# Redesigning a minibinder for a LuxR family regulator

The target is a two-component transcriptional regulator of the LuxR family, from Desulfomicrobium.

Target sequence: MEKNNFLLVEDDHLLRMGLKSMIDMHDEYTCASDVATGREALRSFRQKPADIVLLDLLLPDMRGTEVLRKLRRIDKQVKIIVLTVCQNNEFLYETLEYGTNAYVLKSENPEEIFMAIKYALNDEIFISPKLTKNIVKDYIIATRQRKGLSSLQKLTAREIEVVKLIFDGRKSREIAEILAISIKTVDKHRSNILQKIGIHTFNELRHGGIYFLDILNQN

Starting minibinder: MTREERLRQKVREKKRQLDEAEAELAAVGGDAGEHHRKKPKFLWALIRFTWAVQELKYYLKYLKPLEQ

Predicted starting complex, target first:
Amino acid sequence: MEKNNFLLVEDDHLLRMGLKSMIDMHDEYTCASDVATGREALRSFRQKPADIVLLDLLLPDMRGTEVLRKLRRIDKQVKIIVLTVCQNNEFLYETLEYGTNAYVLKSENPEEIFMAIKYALNDEIFISPKLTKNIVKDYIIATRQRKGLSSLQKLTAREIEVVKLIFDGRKSREIAEILAISIKTVDKHRSNILQKIGIHTFNELRHGGIYFLDILNQN
Amino acid sequence: MTREERLRQKVREKKRQLDEAEAELAAVGGDAGEHHRKKPKFLWALIRFTWAVQELKYYLKYLKPLEQ
Repeated sequence: MEKNNFLLVEDDHLLRMGLKSMIDMHDEYTCASDVATGREALRSFRQKPADIVLLDLLLPDMRGTEVLRKLRRIDKQVKIIVLTVCQNNEFLYETLEYGTNAYVLKSENPEEIFMAIKYALNDEIFISPKLTKNIVKDYIIATRQRKGLSSLQKLTAREIEVVKLIFDGRKSREIAEILAISIKTVDKHRSNILQKIGIHTFNELRHGGIYFLDILNQN
Repeated sequence: MTREERLRQKVREKKRQLDEAEAELAAVGGDAGEHHRKKPKFLWALIRFTWAVQELKYYLKYLKPLEQ
């Protein structure tokens, strides 16, 4: 069996050398390239394509999710394994959308890296077990939002404008200025929206916010 | 529980995990020369320690703005 070669993308020099050494201990693997930045990763991959990329999302020069997206544009077959401290479900879903083969948390047993590699080489997706709980949580929230989205067809045009501005991060004063209405009217709209959707705070929409905004924009 | 309270709880948890990872690394590599540093047990302890440092830094990054 030919060795699978790796591109390792990790900013921390000590961790990068440790991971390189662990990979190279396996007869079936070789870490052909290791780099500290996203730009170096893209350059290195174009010059010497890898079979497997270990990719940290927190890089000094660019978003790791953007590196992932660009790598996937270059090569549809490469196995991309995200290895990161980021437990944010938004990053998880973004990387899955862009075509990651694995999402491994640095907060778990490091041996999970090699399980993720085996899964990826078999065209299976690996996600650190700790994030399974978060995925279930997000599914429950999205299910509640689908029920609330059924109610969104009952929102007035003004209420839809208010919801969109809330997702843009605008506070009641800013919304009032943008829509040329009183702050009291904005607060009444906010209260009516929460009641119609069946949620207690607009923070409950953060976990499904991208999905919710997509629905609102299609209206 | 507030977002700040959850973050502070996470920071305390990660500080404990860092202390544990540091102790593990010291126990494995304390007296060893450079040749010991190539053993799998030492490399895993090193990886766990660096991960714990990175994880603590990550949560501290989000906590500092809330202390203002």

Nothing here was measured in a lab: structures and outcomes alike are computed predictions.

## Trial 1: L46Y

Does L46Y leave the target more firmly bound? No, the predicted hold is weaker. Leu46, on the binder's second helix, rests against the target's Leu14. With tyrosine there, the complex cannot be modelled reliably. Perhaps the larger ring and its polar tip fit poorly where leucine fits well, but no dependable structure shows this.

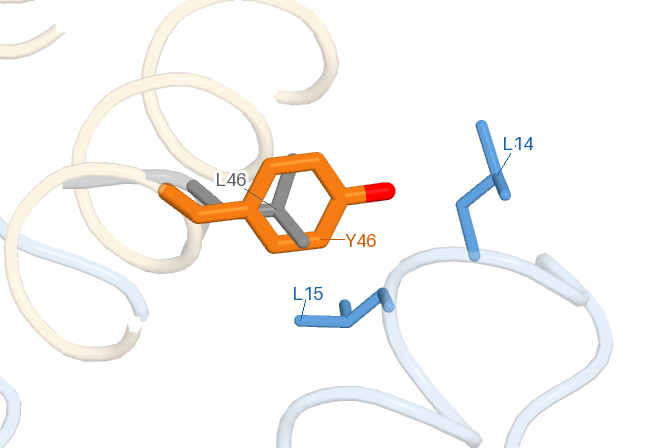
L46Y beside the target's Leu14 and Leu15, with the old side chain gray, the new one orange and target residues blue. Throughout, dashed lines are the polar contacts of just the one model drawn; the description keeps to bonds found in a majority of the models.

## Trial 2: E55R

Would you regret ordering E55R? No, predicted binding improves greatly. Glu55, further along that helix, only leans on the target's Ser107. Arginine keeps that contact, reaches Val85, hydrogen-bonds to the backbone of Lys106 and Ser107, and forms a salt bridge with Glu108. A long, positive hydrogen-bond donor probably suits this acidic loop better than another negative charge. E55R is carried forward.

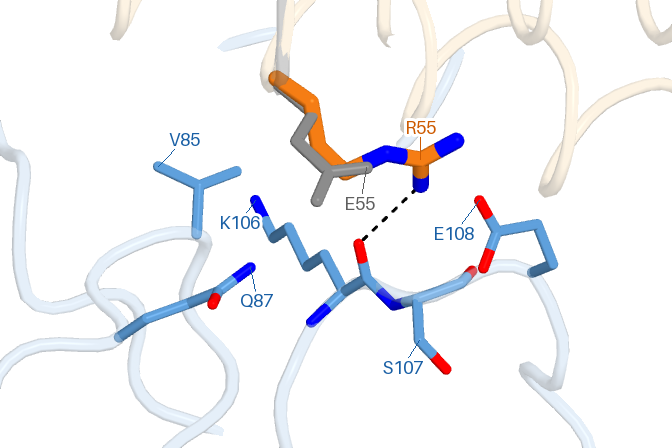
E55R with the target's Val85, Lys106, Ser107 and Glu108.

## Trial 3: W51Q

Is W51Q an upgrade? No, it is a large predicted downgrade. The binder's Trp51 sits in a mostly hydrophobic patch formed by the target's Leu15, Leu83, Lys106, Ser107, Pro110 and Ile113. Glutamine yields no trustworthy binding arrangement, plausibly because a smaller, polar side chain covers this oily surface badly.

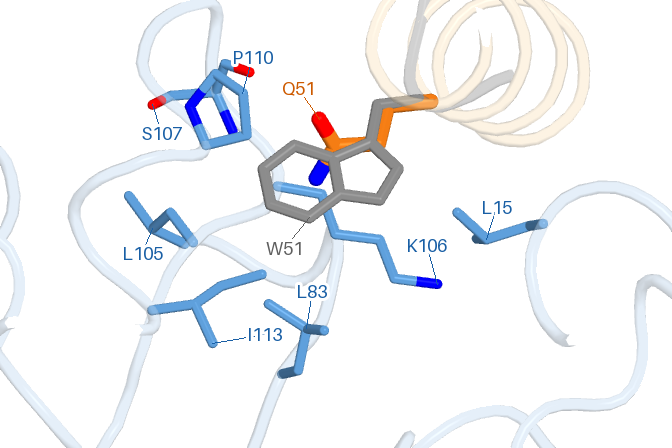
W51Q laid onto the earlier design's pose, near the target's Leu15, Leu83, Pro110 and Ile113.

## Trial 4: K38A

Does K38A hold the target more firmly than the best design so far? Yes, the modelled grip is firmer. Lys38 only grazes the target's Met25, and alanine makes no lasting contact, so the site itself explains little.

On the binder's first helix, however, Lys10 and Lys14 gain salt bridges to the target's Glu108, while Gln17 loses its hydrogen bond to it. Lys14 also no longer lies near the target's like-charged Lys130. The benefit may come from this better charge pairing. K38A is kept.

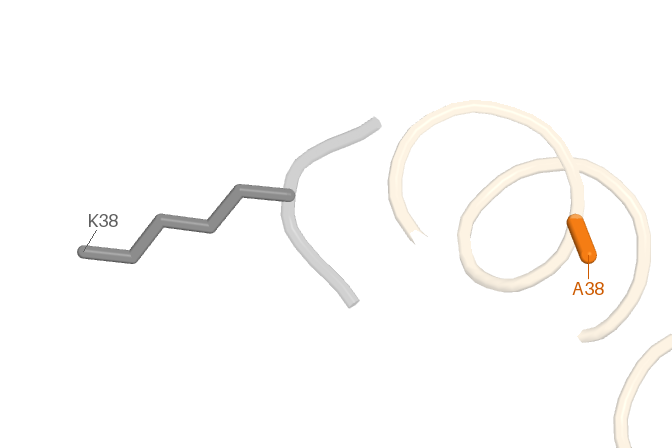
K38A, with the old binder laid onto the new pose and no target residue close enough to draw.

## Trial 5: R48K

Is R48K a purchase you would regret? Not really; predicted binding is about the same. Like Arg48, lysine lies against the target's Pro110, but the salt bridge to Glu111 disappears, as does the contact between the binder's Ile47 and Pro110. That bridge appears dispensable. With nothing gained, arginine stays.

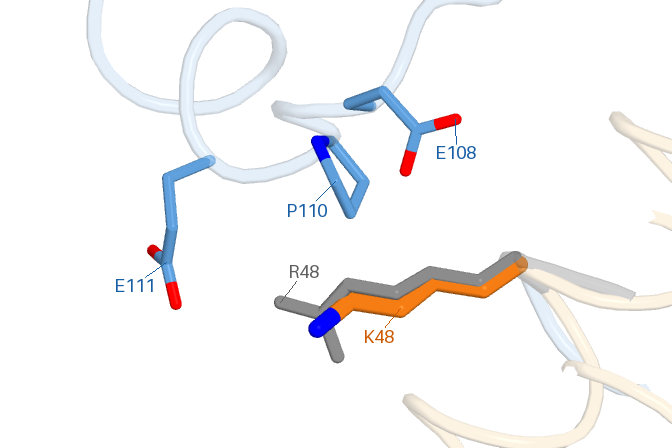
R48K with the target's Glu108, Pro110 and Glu111.

## Trial 6: W51M/R55K

Is W51M/R55K an upgrade? No, it is more of a predicted sidegrade. Met51 covers much of tryptophan's patch, missing the target's Ser107 and Ile113. Lys55 touches Val85 but gives up arginine's backbone hydrogen bonds and salt bridge.

Among other shifts, the binder's Arg48 gains a hydrogen bond to the target's Glu108 backbone, and Gln54 settles against Lys106. These gains may offset the losses, though the mutations cannot be judged separately. Neither is kept.

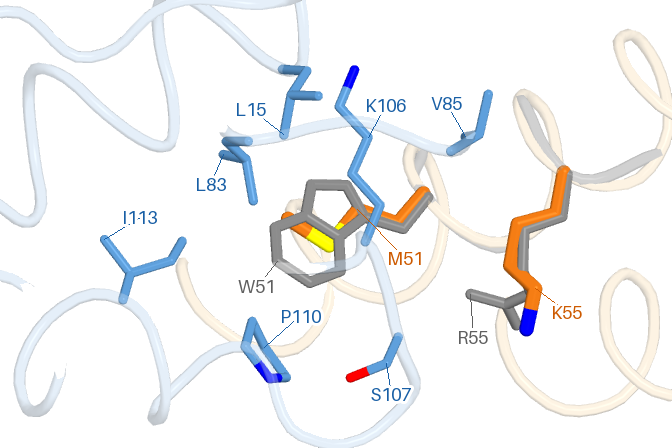
W51M/R55K among the target's Leu15, Leu83, Val85, Lys106 and Pro110.

## Trial 7: Y58H

Does Y58H tighten the hold on the target? No, it is predicted to be about as firm. The binder's Tyr58 lies against the target's Leu58, Val85 and Cys86. Histidine loses only Cys86, suggesting that a smaller ring covers enough of this surface. Tyrosine remains.

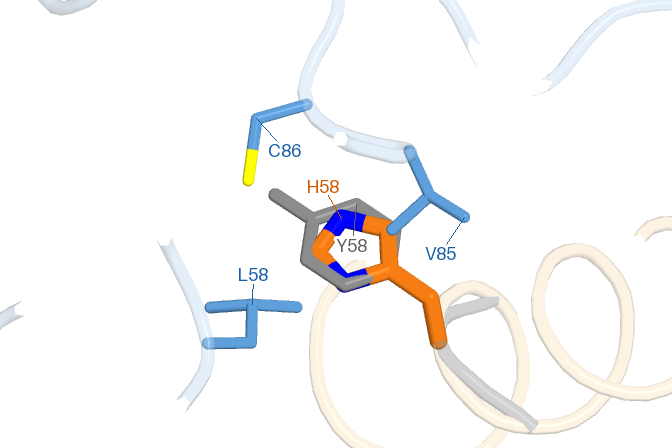
Y58H with the target's Leu58, Val85 and Cys86.

## Trial 8: P40K/W51F

Would ordering P40K/W51F be cause for regret? No, binding is expected to improve. Pro40 touches the target's Met25, whereas lysine reaches Met22 too, and the binder's His36 now meets Met25. Phe51 keeps tryptophan's contacts except Ile113. The extra contacts that Arg48 and Gln54 made in trial 6 return, while Arg55 loses its hydrogen bond to the target's Ser107.

Removing proline may let the helix settle, or phenylalanine may fit more comfortably. Neither mutation can take the credit alone, and both are carried forward.

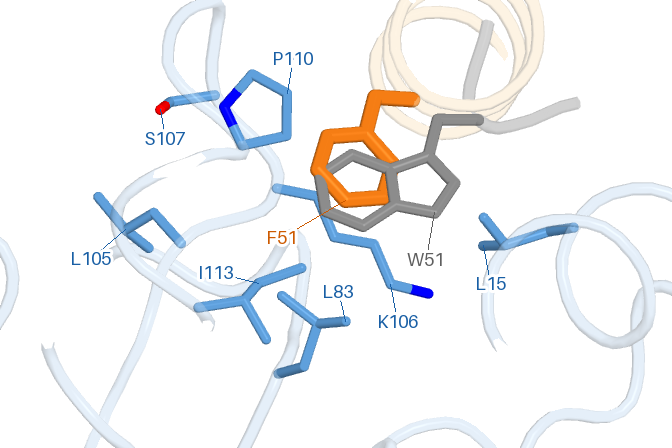
W51F among the target's Leu15, Leu83, Lys106, Pro110 and Ile113.

## Trial 9: F51M

Is F51M an upgrade? No, the prediction is roughly level. Methionine keeps the target's Leu15, Leu83, Lys106 and Pro110, while the binder's Arg55 takes over the Ser107 contact. Set beside the glutamine result, this suggests that position 51 needs hydrophobic bulk, with or without a ring. Phenylalanine stays.

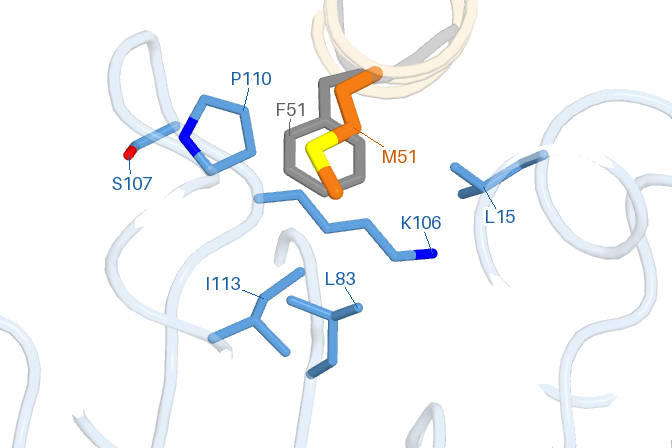
F51M with the target's Leu15, Leu83, Lys106, Ser107 and Pro110.

## Trial 10: L43Q

Is the target bound more firmly with L43Q? No, less firmly, the prediction says. Leu43 nestles against the target's Ser21, Met22 and Met25. Glutamine loses Met25, which the binder's Lys39 picks up, and Arg48 loses its backbone hydrogen bond. A polar amide is probably a poorer partner than leucine for these methionines. The mutation is dropped.

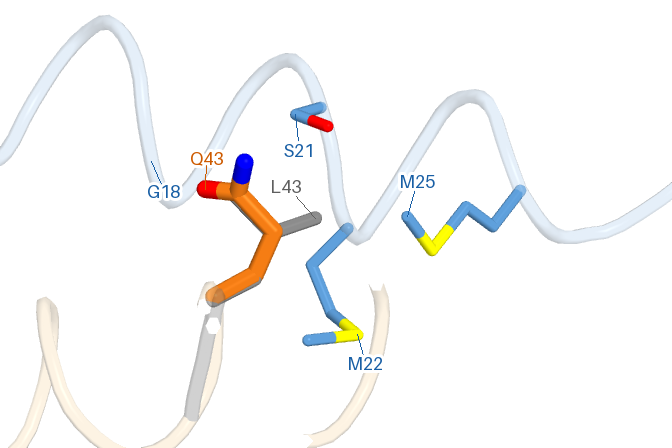
L43Q facing the target's Gly18, Ser21, Met22 and Met25.

## Trial 11: T50E/Q54H

Would you be sorry to have ordered T50E/Q54H? Not really; computed binding barely moves. Thr50 touches the target's Leu14 and Leu15. Glutamate keeps only Leu15 and brings a negative charge near Asp12. Gln54 hydrogen-bonds to the target's Glu10 and Lys106, and histidine trades Glu10 for Asp12. The binder's Arg48 and Arg55 both lose their links to Glu108.

Histidine's new contact might compensate for the likely repulsion, but the pair hides individual effects. Neither is adopted.

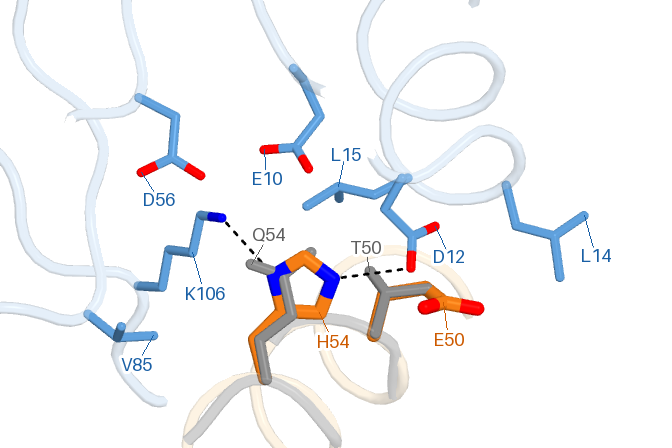
T50E/Q54H near the target's Glu10, Asp12, Leu14, Leu15 and Lys106.

## Trial 12: H36Y/K40N

Is H36Y/K40N an upgrade? No, it is modelled as a sidegrade. Tyr36 meets the target's Met25 just as histidine does. The shorter Asn40 merely brushes Met22 and Met25, while the binder's Lys39 gains contact with Met25. Neighbours may be able to share this edge of the interface. His36 and Lys40 remain.

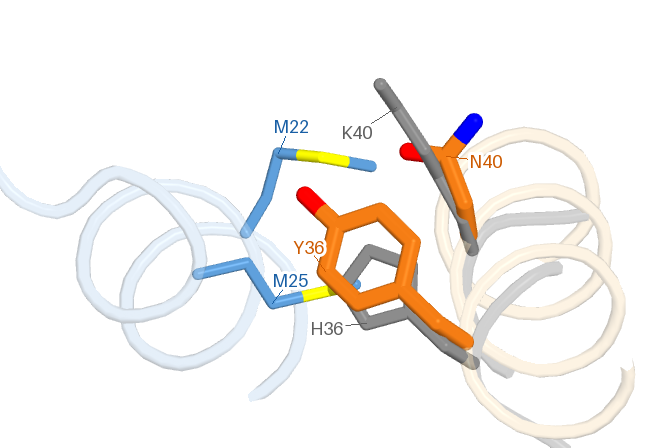
H36Y/K40N with the target's Met22 and Met25.

## Trial 13: K40E

Does K40E give a firmer grip than the best design so far? No, the expected grip is much the same. Glutamate touches the target's Met22 and Met25 as lysine does. Against these uncharged residues, the sign of the charge seems unimportant. Lysine stays.

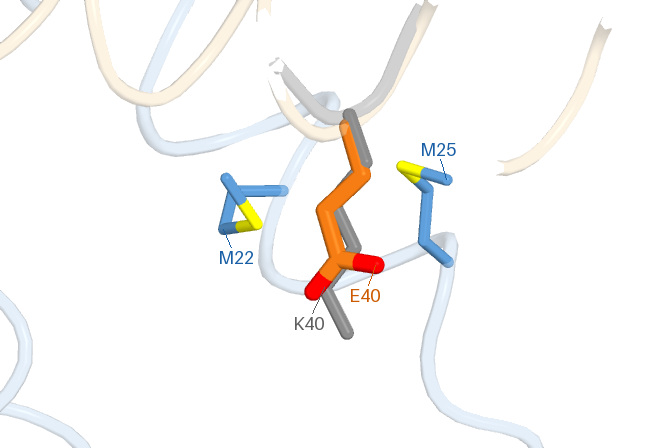
K40E against the target's Met22 and Met25.

## Trial 14: K40E/Q68M

Is K40E/Q68M an order you would regret? Not really; predicted binding is essentially unchanged. Glu40 again meets the target's methionines. Position 68, at the binder's tail, makes no lasting target contact as glutamine or methionine, so the added hydrophobic group apparently has nothing to cover. Neither mutation is kept.

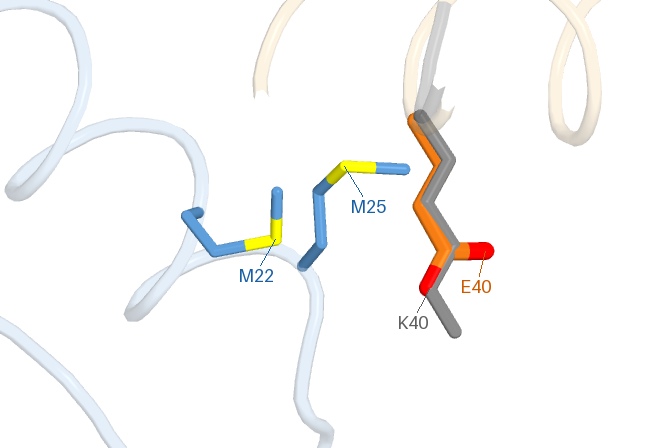
K40E beside the target's Met22 and Met25.

## Trial 15: L66Q

Is L66Q an upgrade? No, it is a predicted sidegrade. At the far end of the binder's second helix, neither leucine nor glutamine stays in touch with the target. That probably explains why a substitution that is costly at position 43 matters little here. Leucine stays.

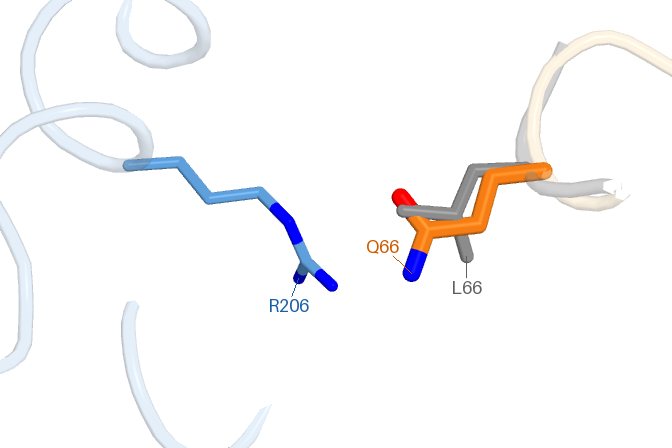
L66Q with the target's Arg206.

## The resulting design

The overall best is the trial 8 design, carrying K38A/P40K/W51F/E55R. Its interface is modelled with confidence, and it is predicted to bind far better than the starting design.

Final sequence: MTREERLRQKVREKKRQLDEAEAELAAVGGDAGEHHRAKKKFLWALIRFTFAVQRLKYYLKYLKPLEQ

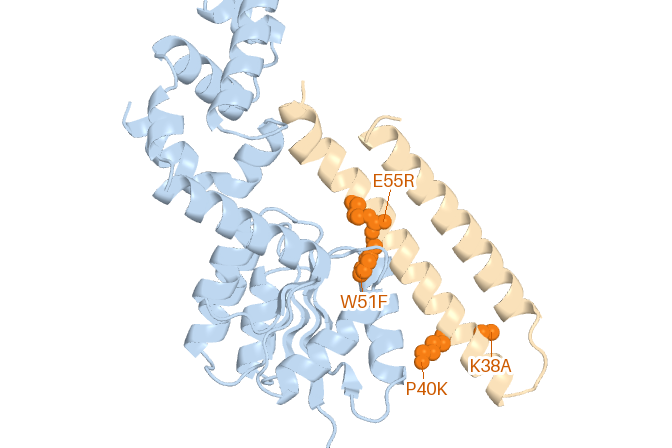
The final complex, with the target pale blue, the binder pale orange and side chains that differ from the start as orange spheres.

## What this target wants

The predictions favor a hydrophobic stripe along the binder's second helix. Position 51 needs a bulky nonpolar side chain against the target's Leu15, Leu83 and Pro110, and phenylalanine, methionine or tryptophan all serve. Leucine suits position 43, facing the target's methionines, and position 46, facing its Leu14. The binder's Trp44 and Ile47 also pack extensively, though neither was varied.

Beside this stripe, the predictions favor positive charge near the target's Glu108: arginine at 55, with lysine apparently tolerated, supported by Lys10 and Lys14 from the first helix. Alanine is preferred to lysine at 38. Hydrogen bonding from position 54 and a ring at 58 complete the modelled interface, while positions 36, 40, 48, 66 and 68 appear to tolerate the alternatives tried in later trials.

The choices to avoid, on these predictions, are glutamine at 43 or 51, tyrosine at 46 and glutamate at 55.